An arginine stands on a loop beside a glycine, offering both a positive charge and a long stem to pack against. It belongs to our target, a conserved phage C-terminal domain-containing protein from Adlercreutzia equolifaciens, or possibly one domain of it.

Target sequence: QEQETRPAEPPEPSVFDVAEPSDEDVRRVVSCINRVARKRLSADTPSVREPIAIRLAQGRTVDELCSVATCKARQWAGWEQAKARLVPKTLFGRKFDEYLADAEEGGGSDAEDERYSGAW

Starting minibinder: QSPAEELVEALLNQGVPDSAYDIILAAYRIVREAKRNGGKMSRRNRRALRRAIRRLRRMRRRAAQ

The two are predicted to dock like this:
Amino acid sequence: QEQETRPAEPPEPSVFDVAEPSDEDVRRVVSCINRVARKRLSADTPSVREPIAIRLAQGRTVDELCSVATCKARQWAGWEQAKARLVPKTLFGRKFDEYLADAEEGGGSDAEDERYSGAW
Amino acid sequence: QSPAEELVEALLNQGVPDSAYDIILAAYRIVREAKRNGGKMSRRNRRALRRAIRRLRRMRRRAAQ
């Protein structure tokens, strides 16, 4: 709130320290979405690239993003209009944490199997 | 803790709620533009980025509680 007083100027952040995802990783996610949703999205389109790039920059892996796309493609397969929603903006946008949790729950049954260690 | 490490941590933090997505997108665009300009950032963009980072940190703390 007191930005106008400038009692001590903080050091400027270095934007070069922010990791950027590789173009190859972005293309791999786009290729996955195109395959599972039967689309022809381009990694050069900002609305396609930006949601993918943000999640990769946050430390999510290509495999995690592809699991989300695959999970939703299967869950929505019987709904004709849902194909329009199988895009990065929807998959990796405001509901991403929910969709990732859904994909991990379906593919995360292995975590429940840790209880089979034989001690039970 | 350097300001650059704080920027990276705030931008890459997985603990913020999904409602923060638009703030993250705006911050990401500012950072990407600065990288294209050799690290240079306008005074207005620096202020906007700092505000976004402070807001993201506050939202993370509230979500963690």
């Amino acid at each position: 709130q007191e930005q106008e007083t400038r009692p001590a100027e903080p050091p400027e952040p270095s934007v070069f320290d922010v990791a950027e995802p590789s173009d190859e990783d972005v293309r791999r996610v786009v290729s996955c979405i195109n395959r599972v949703a039967r689309k022809r999205l381009s990694a050069d389109t900002p609305s396609v690239r930006e949601p993918i790039a943000i999640r990769l920059a946050q430390g999510r892996t290509v495999d995690e993003l592809c699991s989300v796309a695959t999970c939703k493609a299967r869950q929505w397969a019987g709904w004709e209009q849902a194909k329009a929603r199988l895009v990065p903006k929807t998959l990796f946008g405001r509901k991403f944490d929910e969709y990732l949790a859904d994909a991990e729950e379906g593919g995360g049954s292995d975590a429940e199997d840790e209880r089979y260690s034989g001690a039970w | 803790q350097s300001p650059a490490e704080e920027l990276v941590e705030a931008l890459l933090n997985q603990g913020v709620p999904d409602s923060a997505y638009d703030i993250i997108l705006a911050a990401y665009r500012i950072v990407r533009e600065a990288k294209r300009n050799g690290g240079k950032m306008s005074r207005r963009n620096r202020r906007a980025l700092r505000r976004a980072i402070r807001r993201l940190r506050r939202m993370r703390r509230r979500a963690a509680q």

That arginine is R94. The binder's second helix runs past it and along the target helix carrying E50 and I54, reaching the stretch from V15 to E20. All structures and binding outcomes here are predictions, with no experiment behind them. Substitutions are always in the binder, and the partners named for them are in the target.

## Position 21

What does Y21W do, given that the helix 2 tyrosine lies against target I54, G93 and R94? Predicted binding is improved, and this mutant becomes the running best. Tryptophan keeps those partners and adds P51 and R55, probably because its broader ring covers more surface between the target's helix and loop.

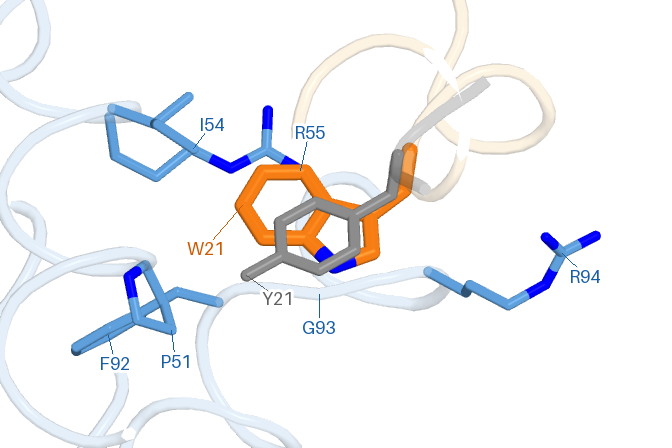
Y21W beside target P51, I54, R55 and R94, with the old side chain gray, the new one orange and target residues blue. The close-ups each come from a single predicted structure, whose polar contacts are dashed; a bond that most other predictions lack is treated as absent in the text.

## Positions 14, 19, 29 and 34

How do Q14R, S19I, R29E and A34K fare? Loop residue Q14 hydrogen-bonds to the target's Q58 backbone, S19 grazes R94, R29 forms a salt bridge with E50, and A34 rests on V15. Computed binding goes down sharply, and no reliable pose emerges. A glutamate facing E50 could turn attraction into repulsion, though the other substitutions may share the blame.

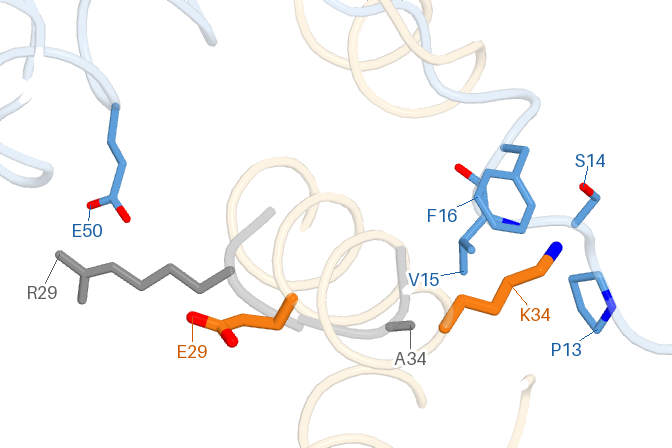
R29E and A34K overlaid on the earlier pose, near target V15, F16 and E50.

## Positions 8, 18 and 39

What about V8R, D18V and G39Q? V8, in helix 1, touches target D17, and loop residue G39 brushes V15 and F16. D18 pairs with R55, lies against R94 and hydrogen-bonds to the F96 and D97 backbone, despite D97's like charge nearby. The predicted effect is strongly negative, with the binder's placement uncertain. Valine cannot make aspartate's polar bonds, but that loss is not tested alone.

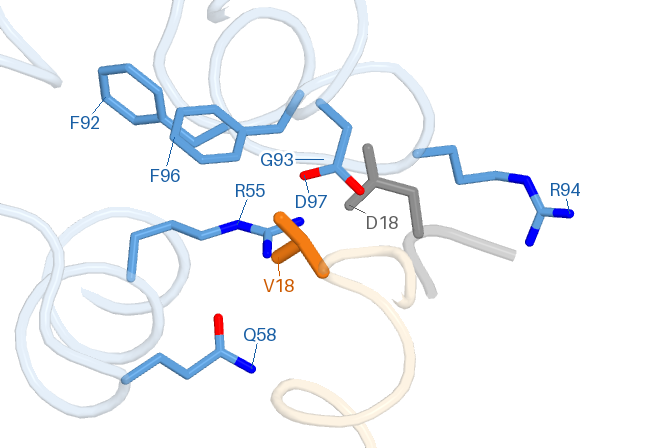
D18V overlaid on the earlier pose, near target R55, R94, F96 and D97.

## Positions 8, 18, 31 and 34

And V8R with D18H, V31F and A34W? V8 and D18 start as before, while V31 touches target V15 and V18, and A34 touches V15. This mutant is far less likely to bind, by the model, and has no dependable pose. The larger side chains may crowd the target near V15 and V18.

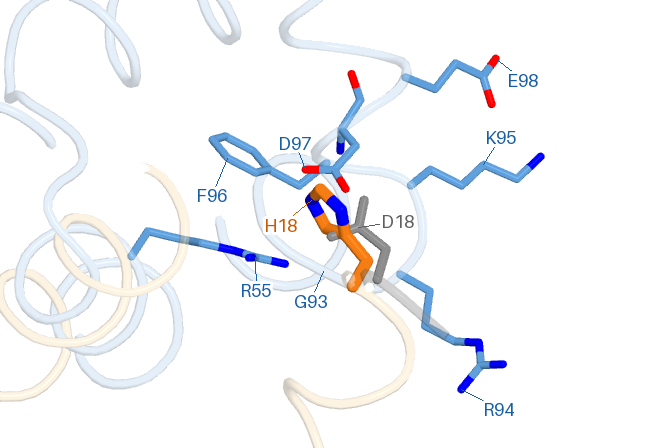
D18H overlaid on the earlier pose, near target R55, R94 and D97.

## Positions 7, 10, 25 and 40

Where do L7F, A10V, L25T and K40R lead? L25 lies against target E50 and I54, L7 skims S14, and A10 and K40 have no lasting partner. Computed binding goes up, so all four are carried forward. T25 keeps only I54, and the other new residues make no steady contact. Elsewhere, binder E5 and V8 reach target V15 and L11 reaches Q58, while other contacts lapse. Helix 1 may sit better, but the contacts offer no clear explanation.

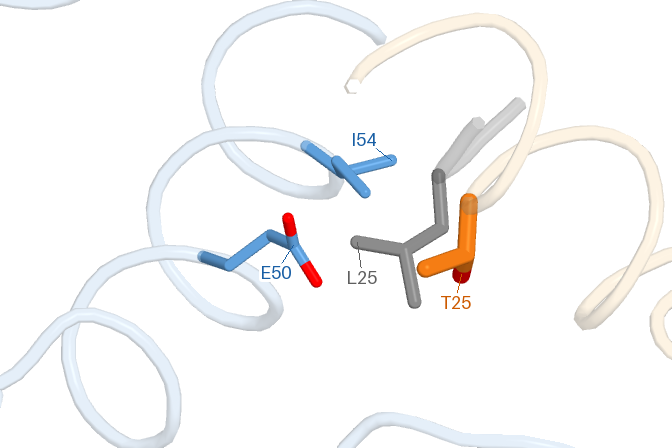
L25T beside target E50 and I54.

## Positions 4, 11 and 39

What follows from A4M, L11Y and G39D? A4 rests on target F16, G39 brushes it, and L11 sits against A57 and Q58. Predicted binding is greatly reduced. M4 and D39 both touch F16, but Y11 only grazes Q58, and binder E5 and A34 lose contacts. Tyrosine may fit poorly where leucine sat.

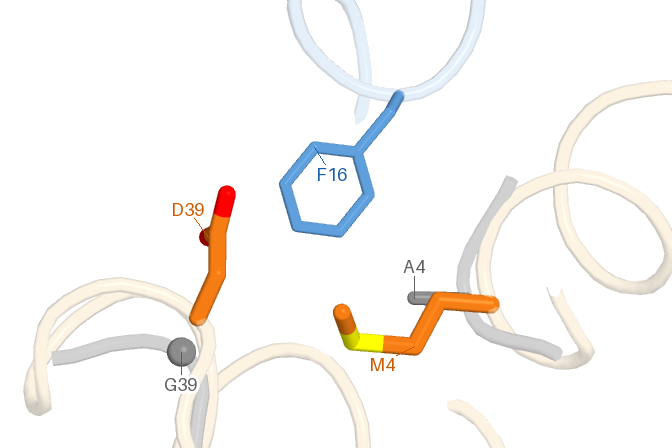
A4M and G39D beside target F16.

## Positions 4, 11, 29 and 35

How does the model judge A4S, L11V, R29Y and K35R? A4 touches target F16, L11 touches A57 and Q58, R29 pairs with E50, and K35 lies on F16 while pairing with D17. Computed binding falls steeply, and the binder docks differently. S4 and V11 lose their partners, Y29 hydrogen-bonds to E50, and R35 pairs with E20. Those polar bonds apparently cannot offset the lost packing and the lost E50 salt bridge.

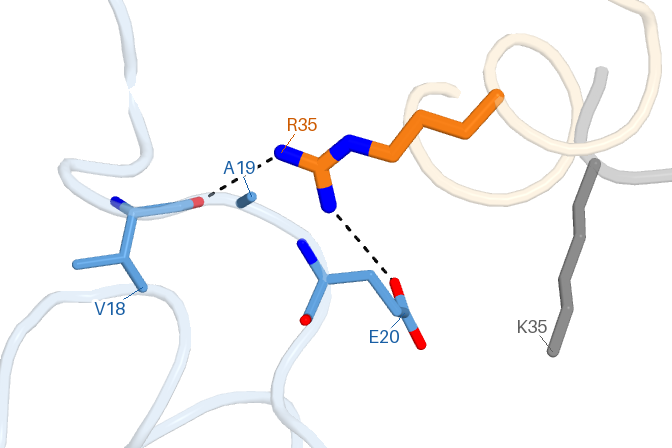
K35R near target V18, A19 and E20, with the old binder overlaid on the new pose.

## Positions 5, 28, 31 and 35

What happens with E5K, Y28V, V31I and K35L? E5 touches target V15, Y28 covers E50 and I54, V31 and K35 meet F16, and K35 pairs with D17. The mutant is much less likely to bind, by the model, which cannot place it with confidence. Losing both an aromatic ring and a salt bridge is a plausible cause.

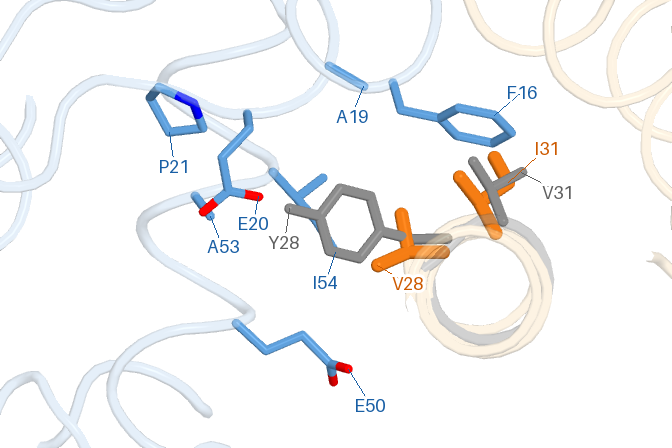
Y28V and V31I overlaid on the earlier pose, near target F16, E50 and I54.

## Positions 25, 28 and 32

What do T25K, Y28D and R32Y bring to helix 2? T25 and Y28 share target I54, Y28 also meets E50, and R32 pairs with E20. The predicted effect is heavily negative, leaving no trustworthy pose. Charged groups probably suit the hydrophobic I54 poorly, and D28 could also repel E50.

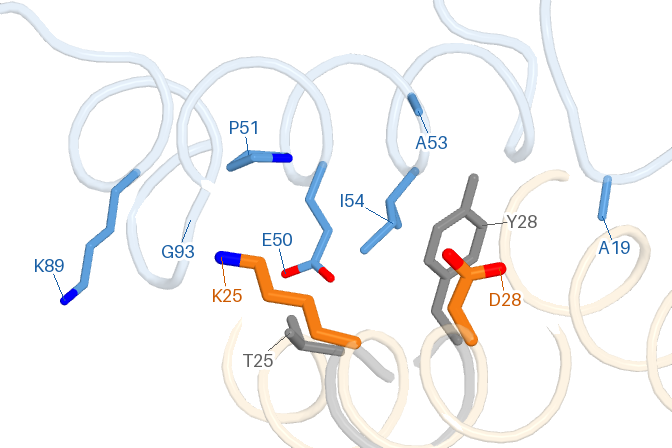
Y28D and T25K overlaid on the earlier pose, near target E50, A53 and I54.

## Positions 24, 25 and 32

Do I24D, T25S and R32K help or hurt? I24 skims target I54 and Q58, T25 rests on I54, and R32 pairs with E20. Predicted binding is severely reduced, and the pose is unresolved. Less hydrophobic cover for I54 may matter, as may a charge at position 24 that could disturb the binder's own packing.

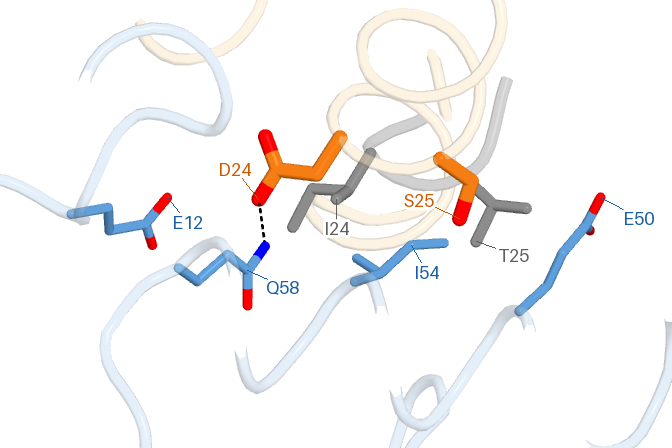
I24D and T25S near target E50, I54 and Q58.

## Positions 9, 11 and 22

What is the effect of E9S, L11M and D22S? E9 has no regular partner, L11 touches target A57 and Q58, and D22 forms a salt bridge with R94. Computed binding goes down. S9 stays clear of the target and M11 keeps leucine's partners, but S22 merely brushes R94. The missing salt bridge is the likeliest reason.

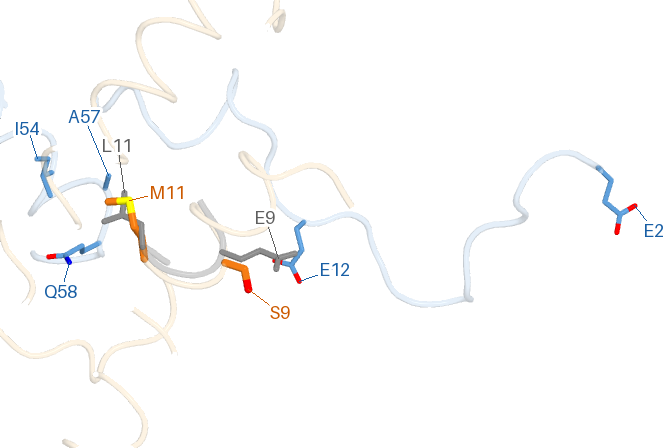
L11M and E9S, with target I54, A57 and Q58.

## Positions 8, 13 and 35

How do V8A, N13T and K35R work together? V8 touches target V15 and V18, loop residue N13 has no steady partner, and K35 meets F16 and D17. Predicted binding is improved, and all three join the running best. The pose shifts, with A8 keeping V18 and T13 still unengaged. R35 lies on V15 and F16, hydrogen-bonds to the V15 and V18 backbone, and takes over the E20 salt bridge from binder R32. Arginine's several hydrogen-bond donors may suit this stretch, although the earlier K35R mutant shows they are no guarantee.

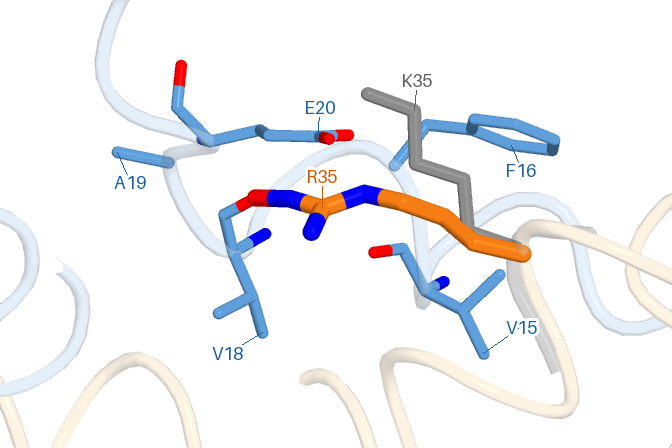
K35R near target V15, F16, V18 and E20, with the old binder overlaid on the new pose.

## Positions 4, 25 and 35

What comes of A4V, T25N and R35H? A4 touches target S14 and V15 and makes a backbone hydrogen bond with E12, T25 touches I54, and R35 holds the contacts just described. The predicted effect is large and negative. V4 loses contact, N25 keeps I54, and H35 meets only E20, through packing and a hydrogen bond. Shorter and mostly neutral, histidine probably cannot replace arginine's network.

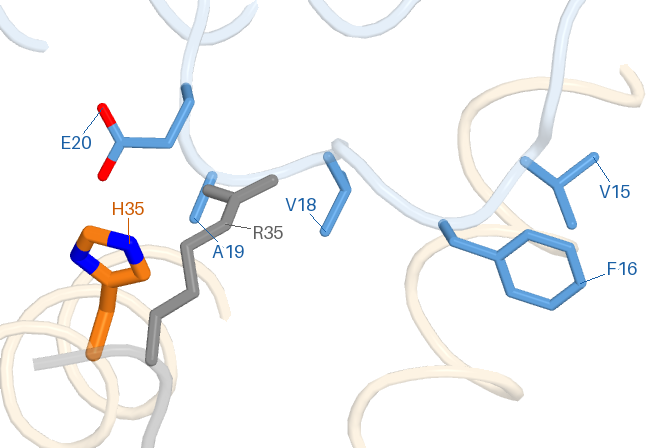
R35H near target V15, F16, V18 and E20.

## Positions 5, 16 and 18

Which way do E5Q, V16L and D18G move things? E5 touches target S14 near the acidic D17, and loop residue V16 has no lasting partner. D18 still engages R55, R94, F96 and the acidic D97. The mutant is more likely to bind, by the model, and becomes the running best. Yet Q5 only skims S14 and D17, L16 skims D97, and G18 skims R94. Relief from like-charge repulsion may outweigh the lost bonds, though no substitution can take sole credit.

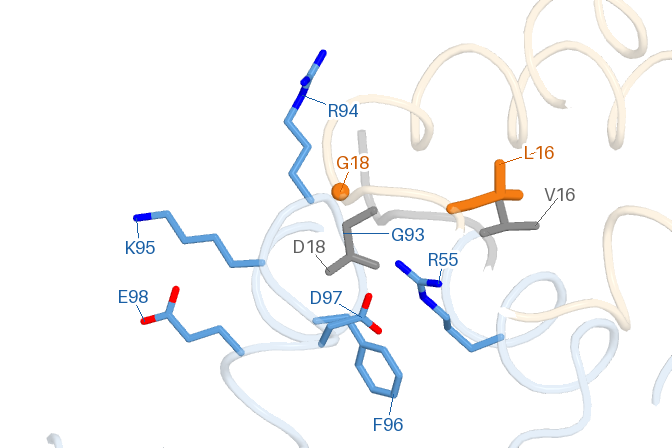
D18G and V16L near target R55, R94, F96 and D97.

## Positions 4, 21 and 22

What should we expect from A4E, W21Y and D22N? A4 now grazes target V15 and V18, W21 spans P51, I54, R55 and F92 through R94, and D22 pairs with R94. Computed binding goes far down. E4 meets F16, but Y21 misses P51 and F92, and N22 loses R94. Both the smaller ring and the neutralized charge may contribute.

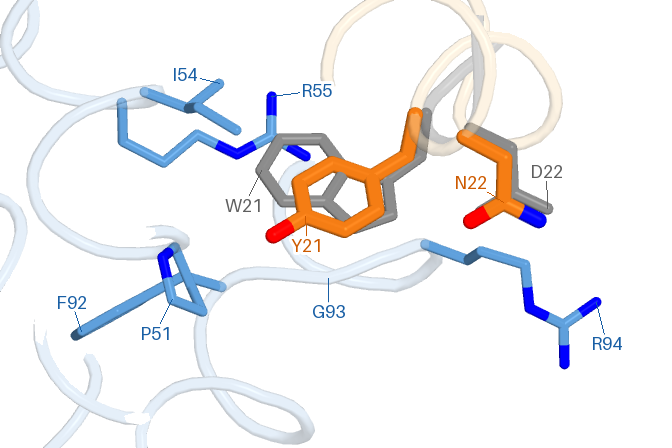
W21Y and D22N near target P51, I54, R55, F92 and R94.

## Position 21 alone

And W21Y by itself, replacing the ring that spans that same patch? Predicted binding is again greatly reduced. Tyrosine keeps target I54, R55, G93 and R94 but misses P51 and F92, while binder V31 and R35 lose contacts with V18. This substitution is enough to cause a large drop, suggesting that tryptophan's reach steadies the wider interface.

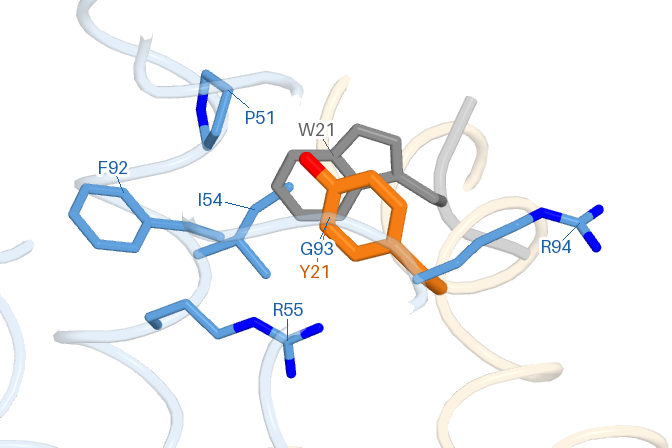
W21Y beside target P51, I54, R55, F92, G93 and R94.

## Positions 18, 19 and 22

What do G18S, S19D and D22R do around target R94? G18 and S19 brush it, and D22 forms its salt bridge. The predicted effect is strongly negative. S18 and D19 still only graze R94, while R22 brings a like charge close. That repulsion may drive the accompanying shift in pose, in which binder A8 and R35 lose contacts with target V18.

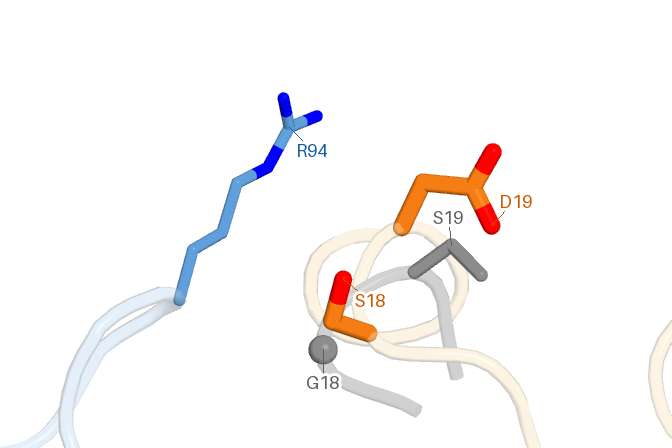
G18S and S19D beside target R94.

## What this target wants

The best design overall is the mutant that adds E5Q, V16L and D18G to the substitutions already kept. Its modelled interface is confident, and its predicted binding is much improved over the start.

Final sequence: QSPAQEFAEVLLTQGLPGSAWDIITAAYRIVREARRNGGRMSRRNRRALRRAIRRLRRMRRRAAQ

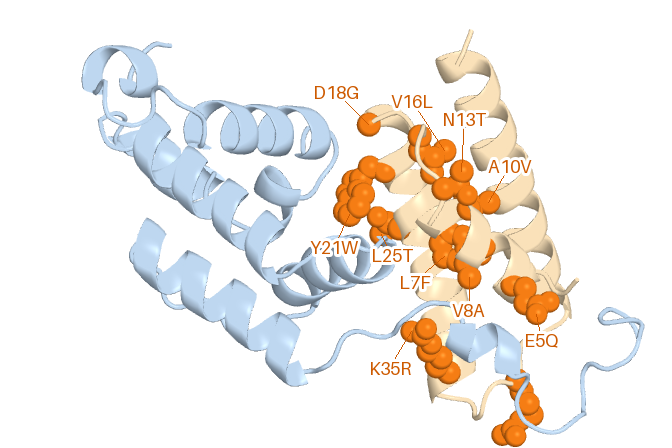
The final complex, with the target pale blue, the binder pale orange and side chains that differ from the start as orange spheres.

Most clearly, the predictions favor tryptophan at binder position 21, spanning target P51, I54, R55 and F92 through R94. The remaining preferences are inferred from combined substitutions. They point to an acid at 22 for R94, a positive side chain at 29 for E50, and arginine at 35 for E20 and the V18 backbone. Uncharged side chains supply the packing: T25 and Y28 on target I54, L11 on Q58, and F7, A8, Y28 and V31 around V18.

The predictions argue against shrinking the ring at 21, placing charges against I54, and facing R94 or E50 with their own charge. Even a well-connected residue may be dispensable, as binder D18 suggests, when it sits beside a like charge on the target.